User: The only tryptophan in my target sits on a helix, beside a pair of methionines, at the site of interest. The target is DNA polymerase subunit beta from Bacteroidota, possibly just one domain of it, and the binder is a nanobody.

Target: MALPIEIESNRYKLTELCEKYKVIRLFVFGSLSNGNFNPEKSDVDILAELDEENPVKKGENIMMLWADLEKLFSRKVDLLTSSKMHNPYLQKQIDTTKQLIYDRTSS

Starting nanobody: DVQLVESGGGLVQAGGSLRLSCAASGFTLSHDSMYWGRQAPGKGREWVSGIHENLRELAYASSVKGRFTISRDNAKNTLYLQMNNLKPEDTALYYCARLARIGDFYVLYWGQGTQVTVSS

Folding the sequences together gives this model.
Amino acid sequence: MALPIEIESNRYKLTELCEKYKVIRLFVFGSLSNGNFNPEKSDVDILAELDEENPVKKGENIMMLWADLEKLFSRKVDLLTSSKMHNPYLQKQIDTTKQLIYDRTSS
Amino acid sequence: DVQLVESGGGLVQAGGSLRLSCAASGFTLSHDSMYWGRQAPGKGREWVSGIHENLRELAYASSVKGRFTISRDNAKNTLYLQMNNLKPEDTALYYCARLARIGDFYVLYWGQGTQVTVSS
Repeated sequence: MALPIEIESNRYKLTELCEKYKVIRLFVFGSLSNGNFNPEKSDVDILAELDEENPVKKGENIMMLWADLEKLFSRKVDLLTSSKMHNPYLQKQIDTTKQLIYDRTSS
Repeated sequence: DVQLVESGGGLVQAGGSLRLSCAASGFTLSHDSMYWGRQAPGKGREWVSGIHENLRELAYASSVKGRFTISRDNAKNTLYLQMNNLKPEDTALYYCARLARIGDFYVLYWGQGTQVTVSS
């Protein structure tokens, strides 16, 4: 399963952002993951799992990660985050399209 | 419908003050973590300040600490940013943001923003 070219061409910077903002795992989903990505129209859909428990600091990291991801991809990014995954319908939708692009434990 | 509507921006001389408001509708803002961010022309978004439902958790970017104060009025469902001793580098479009919990996920929503311009 090949990663999207938008991900591979930005691998180094993505790794730097994930380390900077305490990301445990990062996924793409939606059109970037399923081959329907339109470079001129599509948003980038991202799911990030963060290693931060303090809600104010978590929000700081999310907002800064979001800003840096939009700069990196030069387009709108839809960023989701979760400390838990207990909604089976949302979990199934994400699980059927999501693609792992960064895992802190694999480095 | 969830909406965040910022107001209170304007033109102000350096050293002056402004108070920004963010009127929330479609949710109770005291149940979520709320933030202010800003975007200067030609730059990326910058986190400014955050407040959590536990009112003991306030945070500020180092560039604004001591000058800006985040607060909320739960009766009016409104978030505020009091900005004192404004500097030209504070010139930006200011956004409020809501970190919403939807099921097991957090989703970040932004308002449209209000322009603050600080003249020297």

How is each mutant judged?

Model: All structures are computed, and each mutation's effect is inferred from the predicted interface, with nothing measured. Each mutant is made from and compared with the baseline, the best design so far. Mutations are always in the binder, and numbering runs sequentially along each chain instead of following an antibody scheme.

User: What does V107F do in CDR3?

Model: The starting nanobody has no reliable placement on the target, so V107 has no contacts to assign. Predicted binding is about the same, and the placement stays uncertain with the larger side chain.

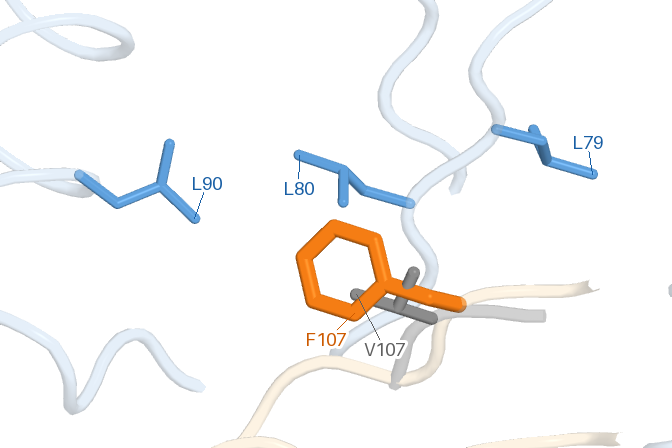
V107F near target L79, L80 and L90, with the old side chain gray, the new one orange and target residues blue. Throughout, dashed lines are the polar contacts of just the one model drawn; the text goes by what most predictions agree on, which may be fewer bonds.

User: What about H52Y in CDR2?

Model: H52 likewise has no dependable partners. The predicted effect is neutral, and tyrosine leaves the docking unresolved.

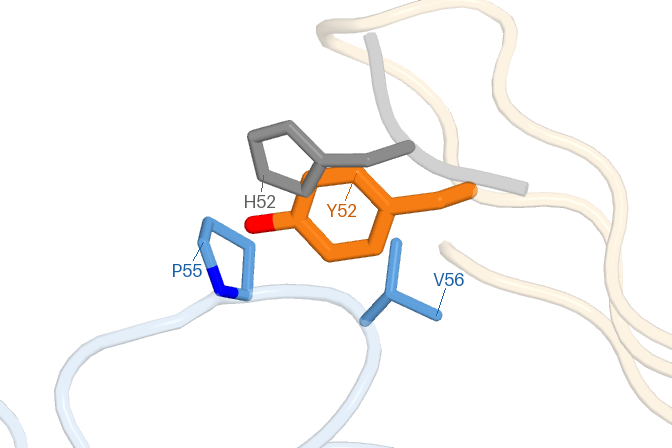
H52Y beside target P55 and V56.

User: And a smaller polar residue there, H52N?

Model: Replacing the same histidine leaves computed binding roughly level. There is still no trustworthy complex to interpret.

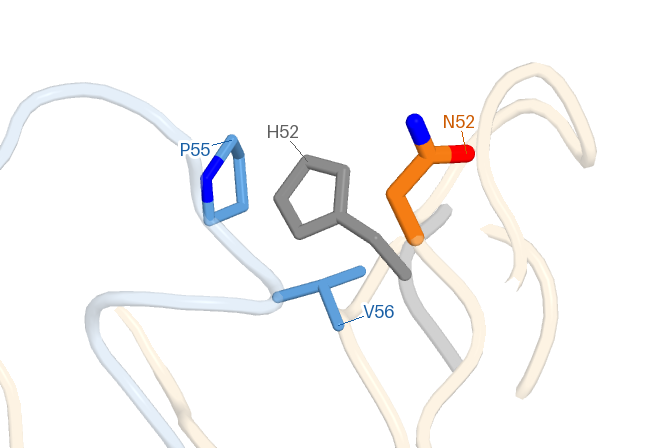
H52N beside target P55 and V56.

User: How does E57N/R101Y fare?

Model: It removes a charge each from CDR2 and CDR3, at positions with no established contacts. Predicted binding hardly changes and the orientation remains unsettled, so the starting design is still the baseline.

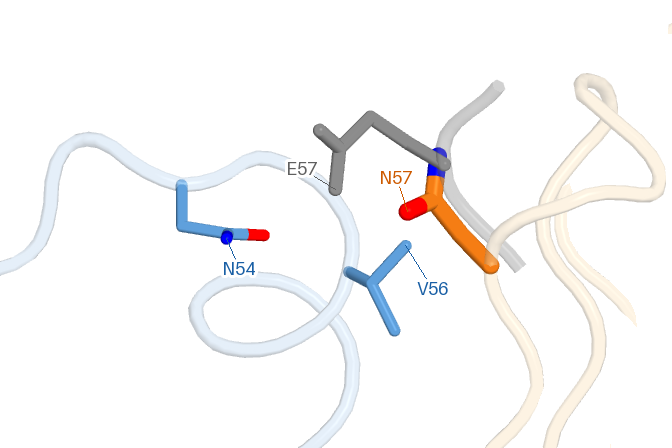
E57N with target N54 and V56.

User: What happens with Y35S in CDR1?

Model: Y35 has no contacts that can be trusted either. Computed binding goes up sharply, and this mutant becomes the baseline. The nanobody now takes a defined position, with S35 just grazing target M63. Since serine contributes so little contact, removing the bulky ring may let the surrounding residues settle, at least in this sequence context.

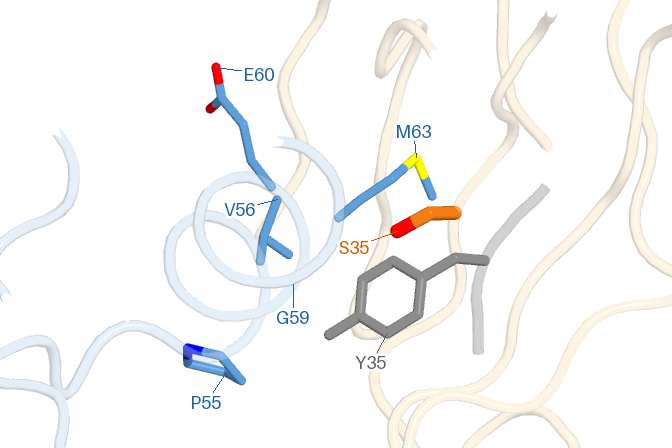
Y35S with target P55, V56, G59, E60 and M63.

User: What about L55R in CDR2?

Model: Binder L55 rests against target P55. Arginine is predicted to impair binding severely. The defined placement disappears, perhaps because a long, charged side chain is hard to accommodate by the nonpolar proline ring.

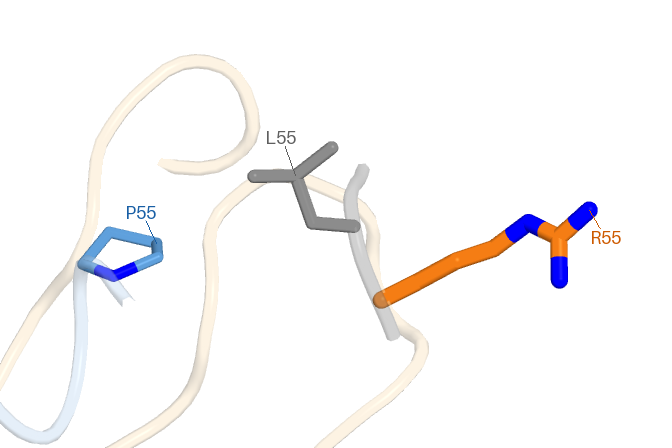
L55R overlaid on the earlier design's pose, beside target P55.

User: How about H52S/Y106E?

Model: H52 lies against target P55. In CDR3, Y106 leans on and hydrogen-bonds to target K58, and has backbone hydrogen bonds with target T81. Predicted binding is stronger, and both mutations join the baseline.

E106 forms a salt bridge with target K58, keeps the backbone pairing, hydrogen-bonds to target T81 and S83, and touches S82. S52 only brushes target P55 and V56, while binder L55, E57 and F105 lose some packing. The charge pairing plausibly explains the gain, but neither mutation is tested alone.

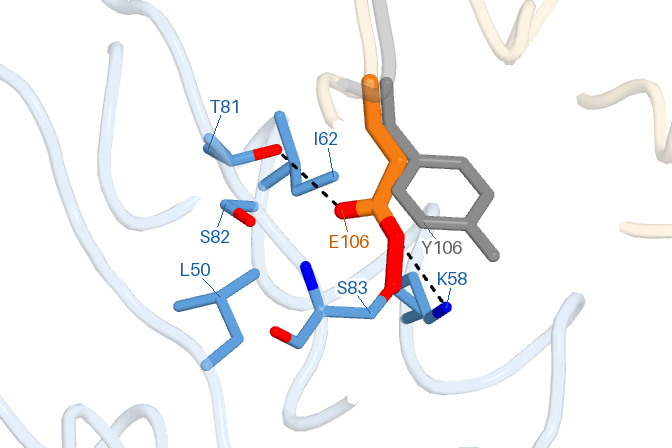
Y106E with target K58, T81, S82 and S83.

User: What if tyrosine returns, with S35Y?

Model: S35 makes only glancing contact with target M63. The predicted effect is neutral, so serine stays. Y35 hydrogen-bonds to the backbone of target P55 and lies against V56 and G59, while binder S33 and E106 give up some packing. Tyrosine evidently fits this background, which suggests that the earlier benefit of serine depends on the rest of the sequence.

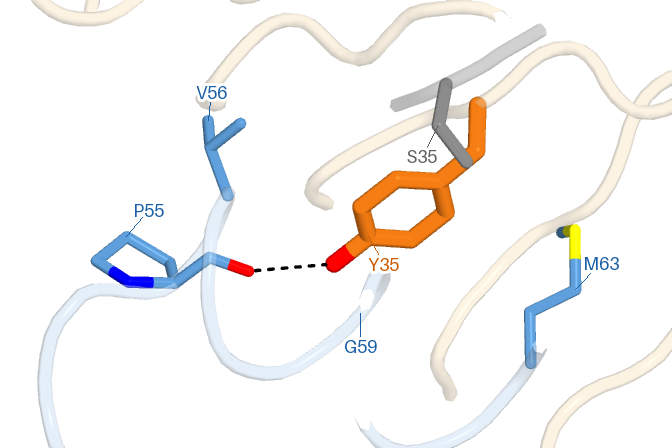
S35Y with target P55, V56, G59 and M63.

User: What does D104V do in CDR3?

Model: D104 has a backbone hydrogen bond to target S82, hydrogen-bonds to target N87 and touches L90. Computed binding holds about steady, and the baseline keeps aspartate. Valine loses the N87 bond but adds packing against target Y89, possibly an even trade.

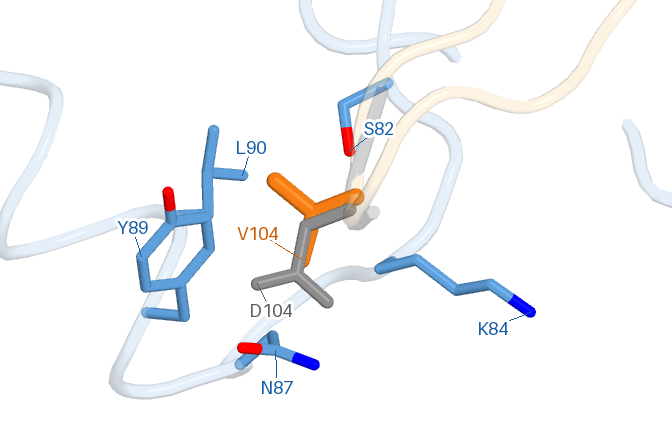
D104V with target S82, N87, Y89 and L90.

User: And its neighbor, with F105Y?

Model: F105 nestles among target L47, L80 and L90. The predicted effect is negative. Tyrosine retains target L47 and reaches I94 but loses L80 and L90, and nearby CDR3 packing loosens. Its hydroxyl probably suits this hydrophobic patch poorly.

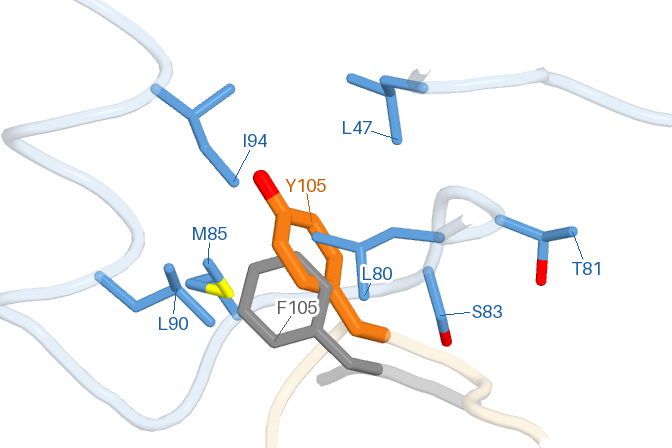
F105Y among target L47, L80, L90 and I94.

User: What about another ring, F105H?

Model: Phenylalanine starts in that same leucine cluster, and with histidine predicted binding is much weaker. H105 touches target L80 and L90 but not L47, and binder D104 shifts toward target M85 and H86. A smaller, more polar ring likely fills the patch less well.

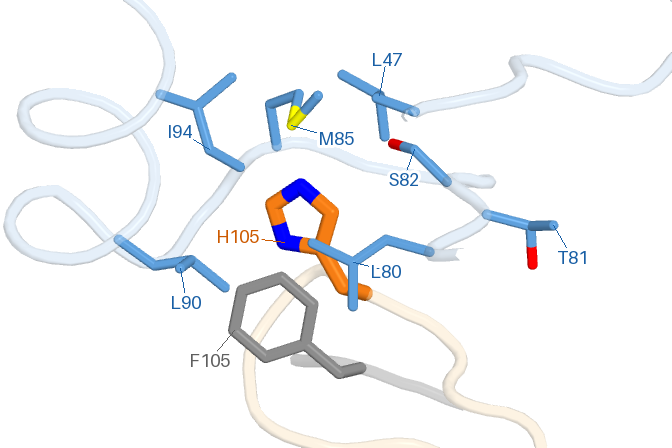
F105H among target L47, L80, M85 and L90.

User: What happens with G50R in CDR2?

Model: G50 scarcely reaches target V56. Computed binding goes down steeply, and the nanobody no longer docks reliably. There may be no room for arginine here, though no contacts are available to confirm that.

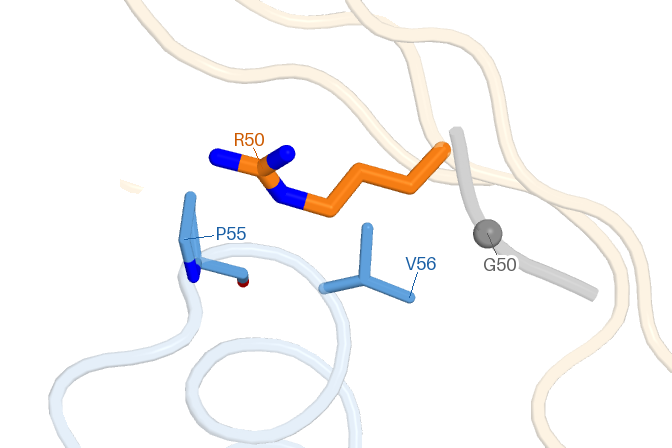
G50R near target P55 and V56.

User: How does L99E in CDR3 fare?

Model: L99 sits against target K58 and I62. The mutation is predicted to impair binding. Glutamate keeps the I62 contact, forms a salt bridge with K58 and hydrogen-bonds to target T81, but binder E106 loses a hydrogen bond to T81 and its packing on target K58 and S82. The two glutamates may compete for the same partners.

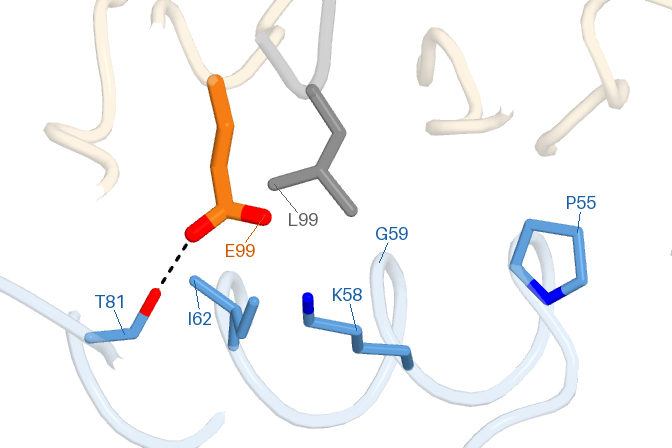
L99E with target K58, I62 and T81.

User: What about V107T?

Model: In the current baseline, V107 just skims target L80. The predicted effect is positive, and V107T is carried forward. Threonine hydrogen-bonds to the backbone of target L79, and binder F105 gains target I94, although L99 loses its packing and D104 its backbone bond to target S82. Threonine is shaped much like valine, so the likely advantage is a hydroxyl that satisfies an exposed backbone group without adding bulk.

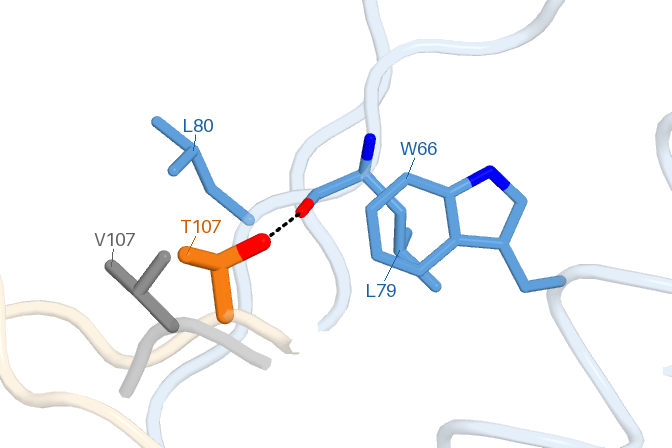
V107T with target W66, L79 and L80.

User: And A97L/T107I, both in CDR3?

Model: A97 lightly touches target M63, and T107 holds that bond to target L79. Predicted binding is far weaker. L97 packs against M63 and I107 against target L80, but the L79 bond is gone, as is a backbone hydrogen bond from binder E106 to target T81. Losing these polar links may be the cost, though the extra bulk at 97 could also matter.

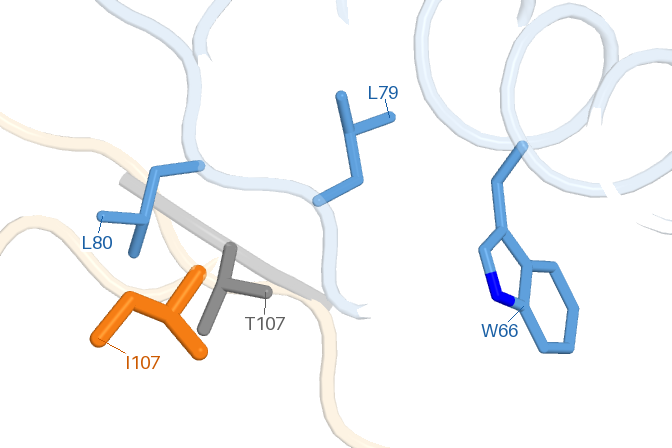
T107I with target W66, L79 and L80.

User: What does E57I/L108V do?

Model: E57 now touches target V56, while L108 in CDR3 spans I62, M63 and W66 on the target helix. The predicted effect is strongly negative. I57 contacts target N54, P55 and V56, but V108 reaches only I62. Binder S33 also loses its hold on target P55, and binder R45 its salt bridge with target E70. Valine may be too short to cover the helix, but the two mutations' effects cannot be separated.

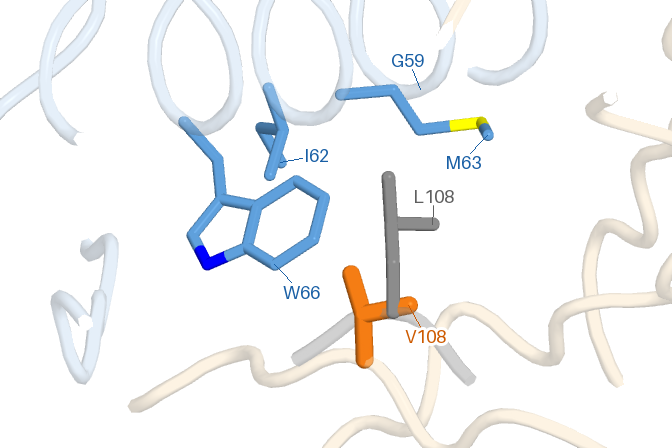
L108V with target I62, M63 and W66.

User: How about E57Q on its own?

Model: E57 again starts against target V56. Computed binding is essentially unchanged, so glutamate stays. Glutamine hydrogen-bonds to target N54 instead, suggesting that the negative charge here is dispensable.

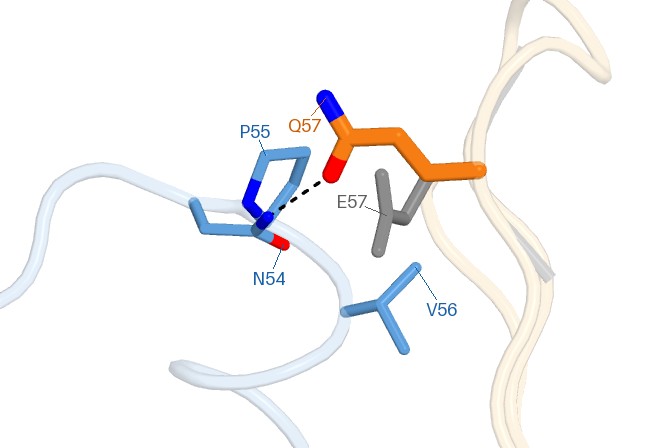
E57Q with target N54, P55 and V56.

User: And F105Q?

Model: F105 now contacts target L47, L80, L90 and I94. With glutamine, computed binding goes down a long way. Q105 touches only target M85, binder D104 loses target L90, and T107 loses its bond to target L79. As with tyrosine and histidine, polarity seems to suit this patch poorly, and the phenyl ring may also hold the neighboring loop residues in place.

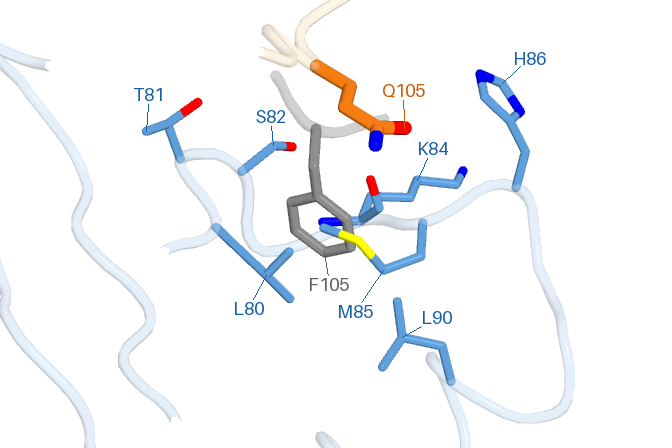
F105Q with target L80, M85 and L90.

User: Which design comes out best overall?

Model: It is Y35S/H52S/Y106E/V107T. Its predicted binding is far stronger than the starting nanobody's, with moderate confidence in the modelled interface.

Final nanobody: DVQLVESGGGLVQAGGSLRLSCAASGFTLSHDSMSWGRQAPGKGREWVSGISENLRELAYASSVKGRFTISRDNAKNTLYLQMNNLKPEDTALYYCARLARIGDFETLYWGQGTQVTVSS

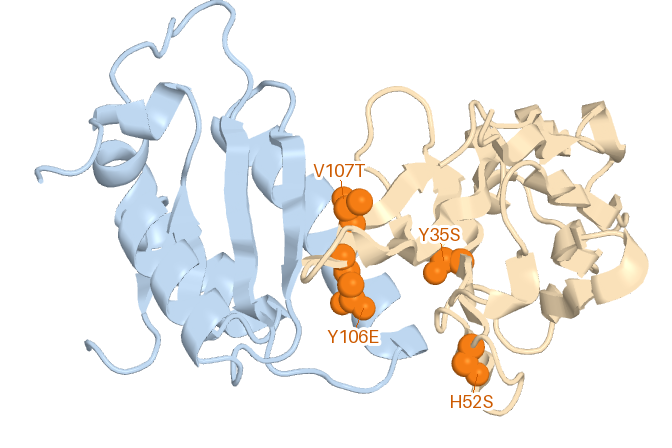
The whole final complex, with the target pale blue, the binder pale orange and side chains that differ from the start as orange spheres.

User: What does this target want from a binder?

Model: The predictions favor a CDR3 that combines hydrophobic packing with well-placed polar groups. They prefer phenylalanine at 105 for target L47, L80, L90 and I94, and threonine at 107 for the backbone of target L79. Glutamate at 106 pairs with target K58 while its backbone bonds to T81, and leucine at 108 covers target I62, M63 and W66, though the evidence for both comes from double mutants.

The framework extends the modelled interface along that helix. Binder W47 meets target E60, M63 and M64, binder Y95 meets M63, binder W110 meets W66, and binder R45 pairs with E70. Near the helix's start, binder S33 and E57 contact target P55 and V56.

Binder positions 57 and 104 tolerate some change, and serine at 35 helps in one background but matters little in another. The predictions disfavor polar side chains at 105, arginine at 50 or 55, glutamate at 99, and the pairs A97L/T107I and E57I/L108V. Overall, they favor preserving the existing CDR3 contacts over adding new ones at their expense.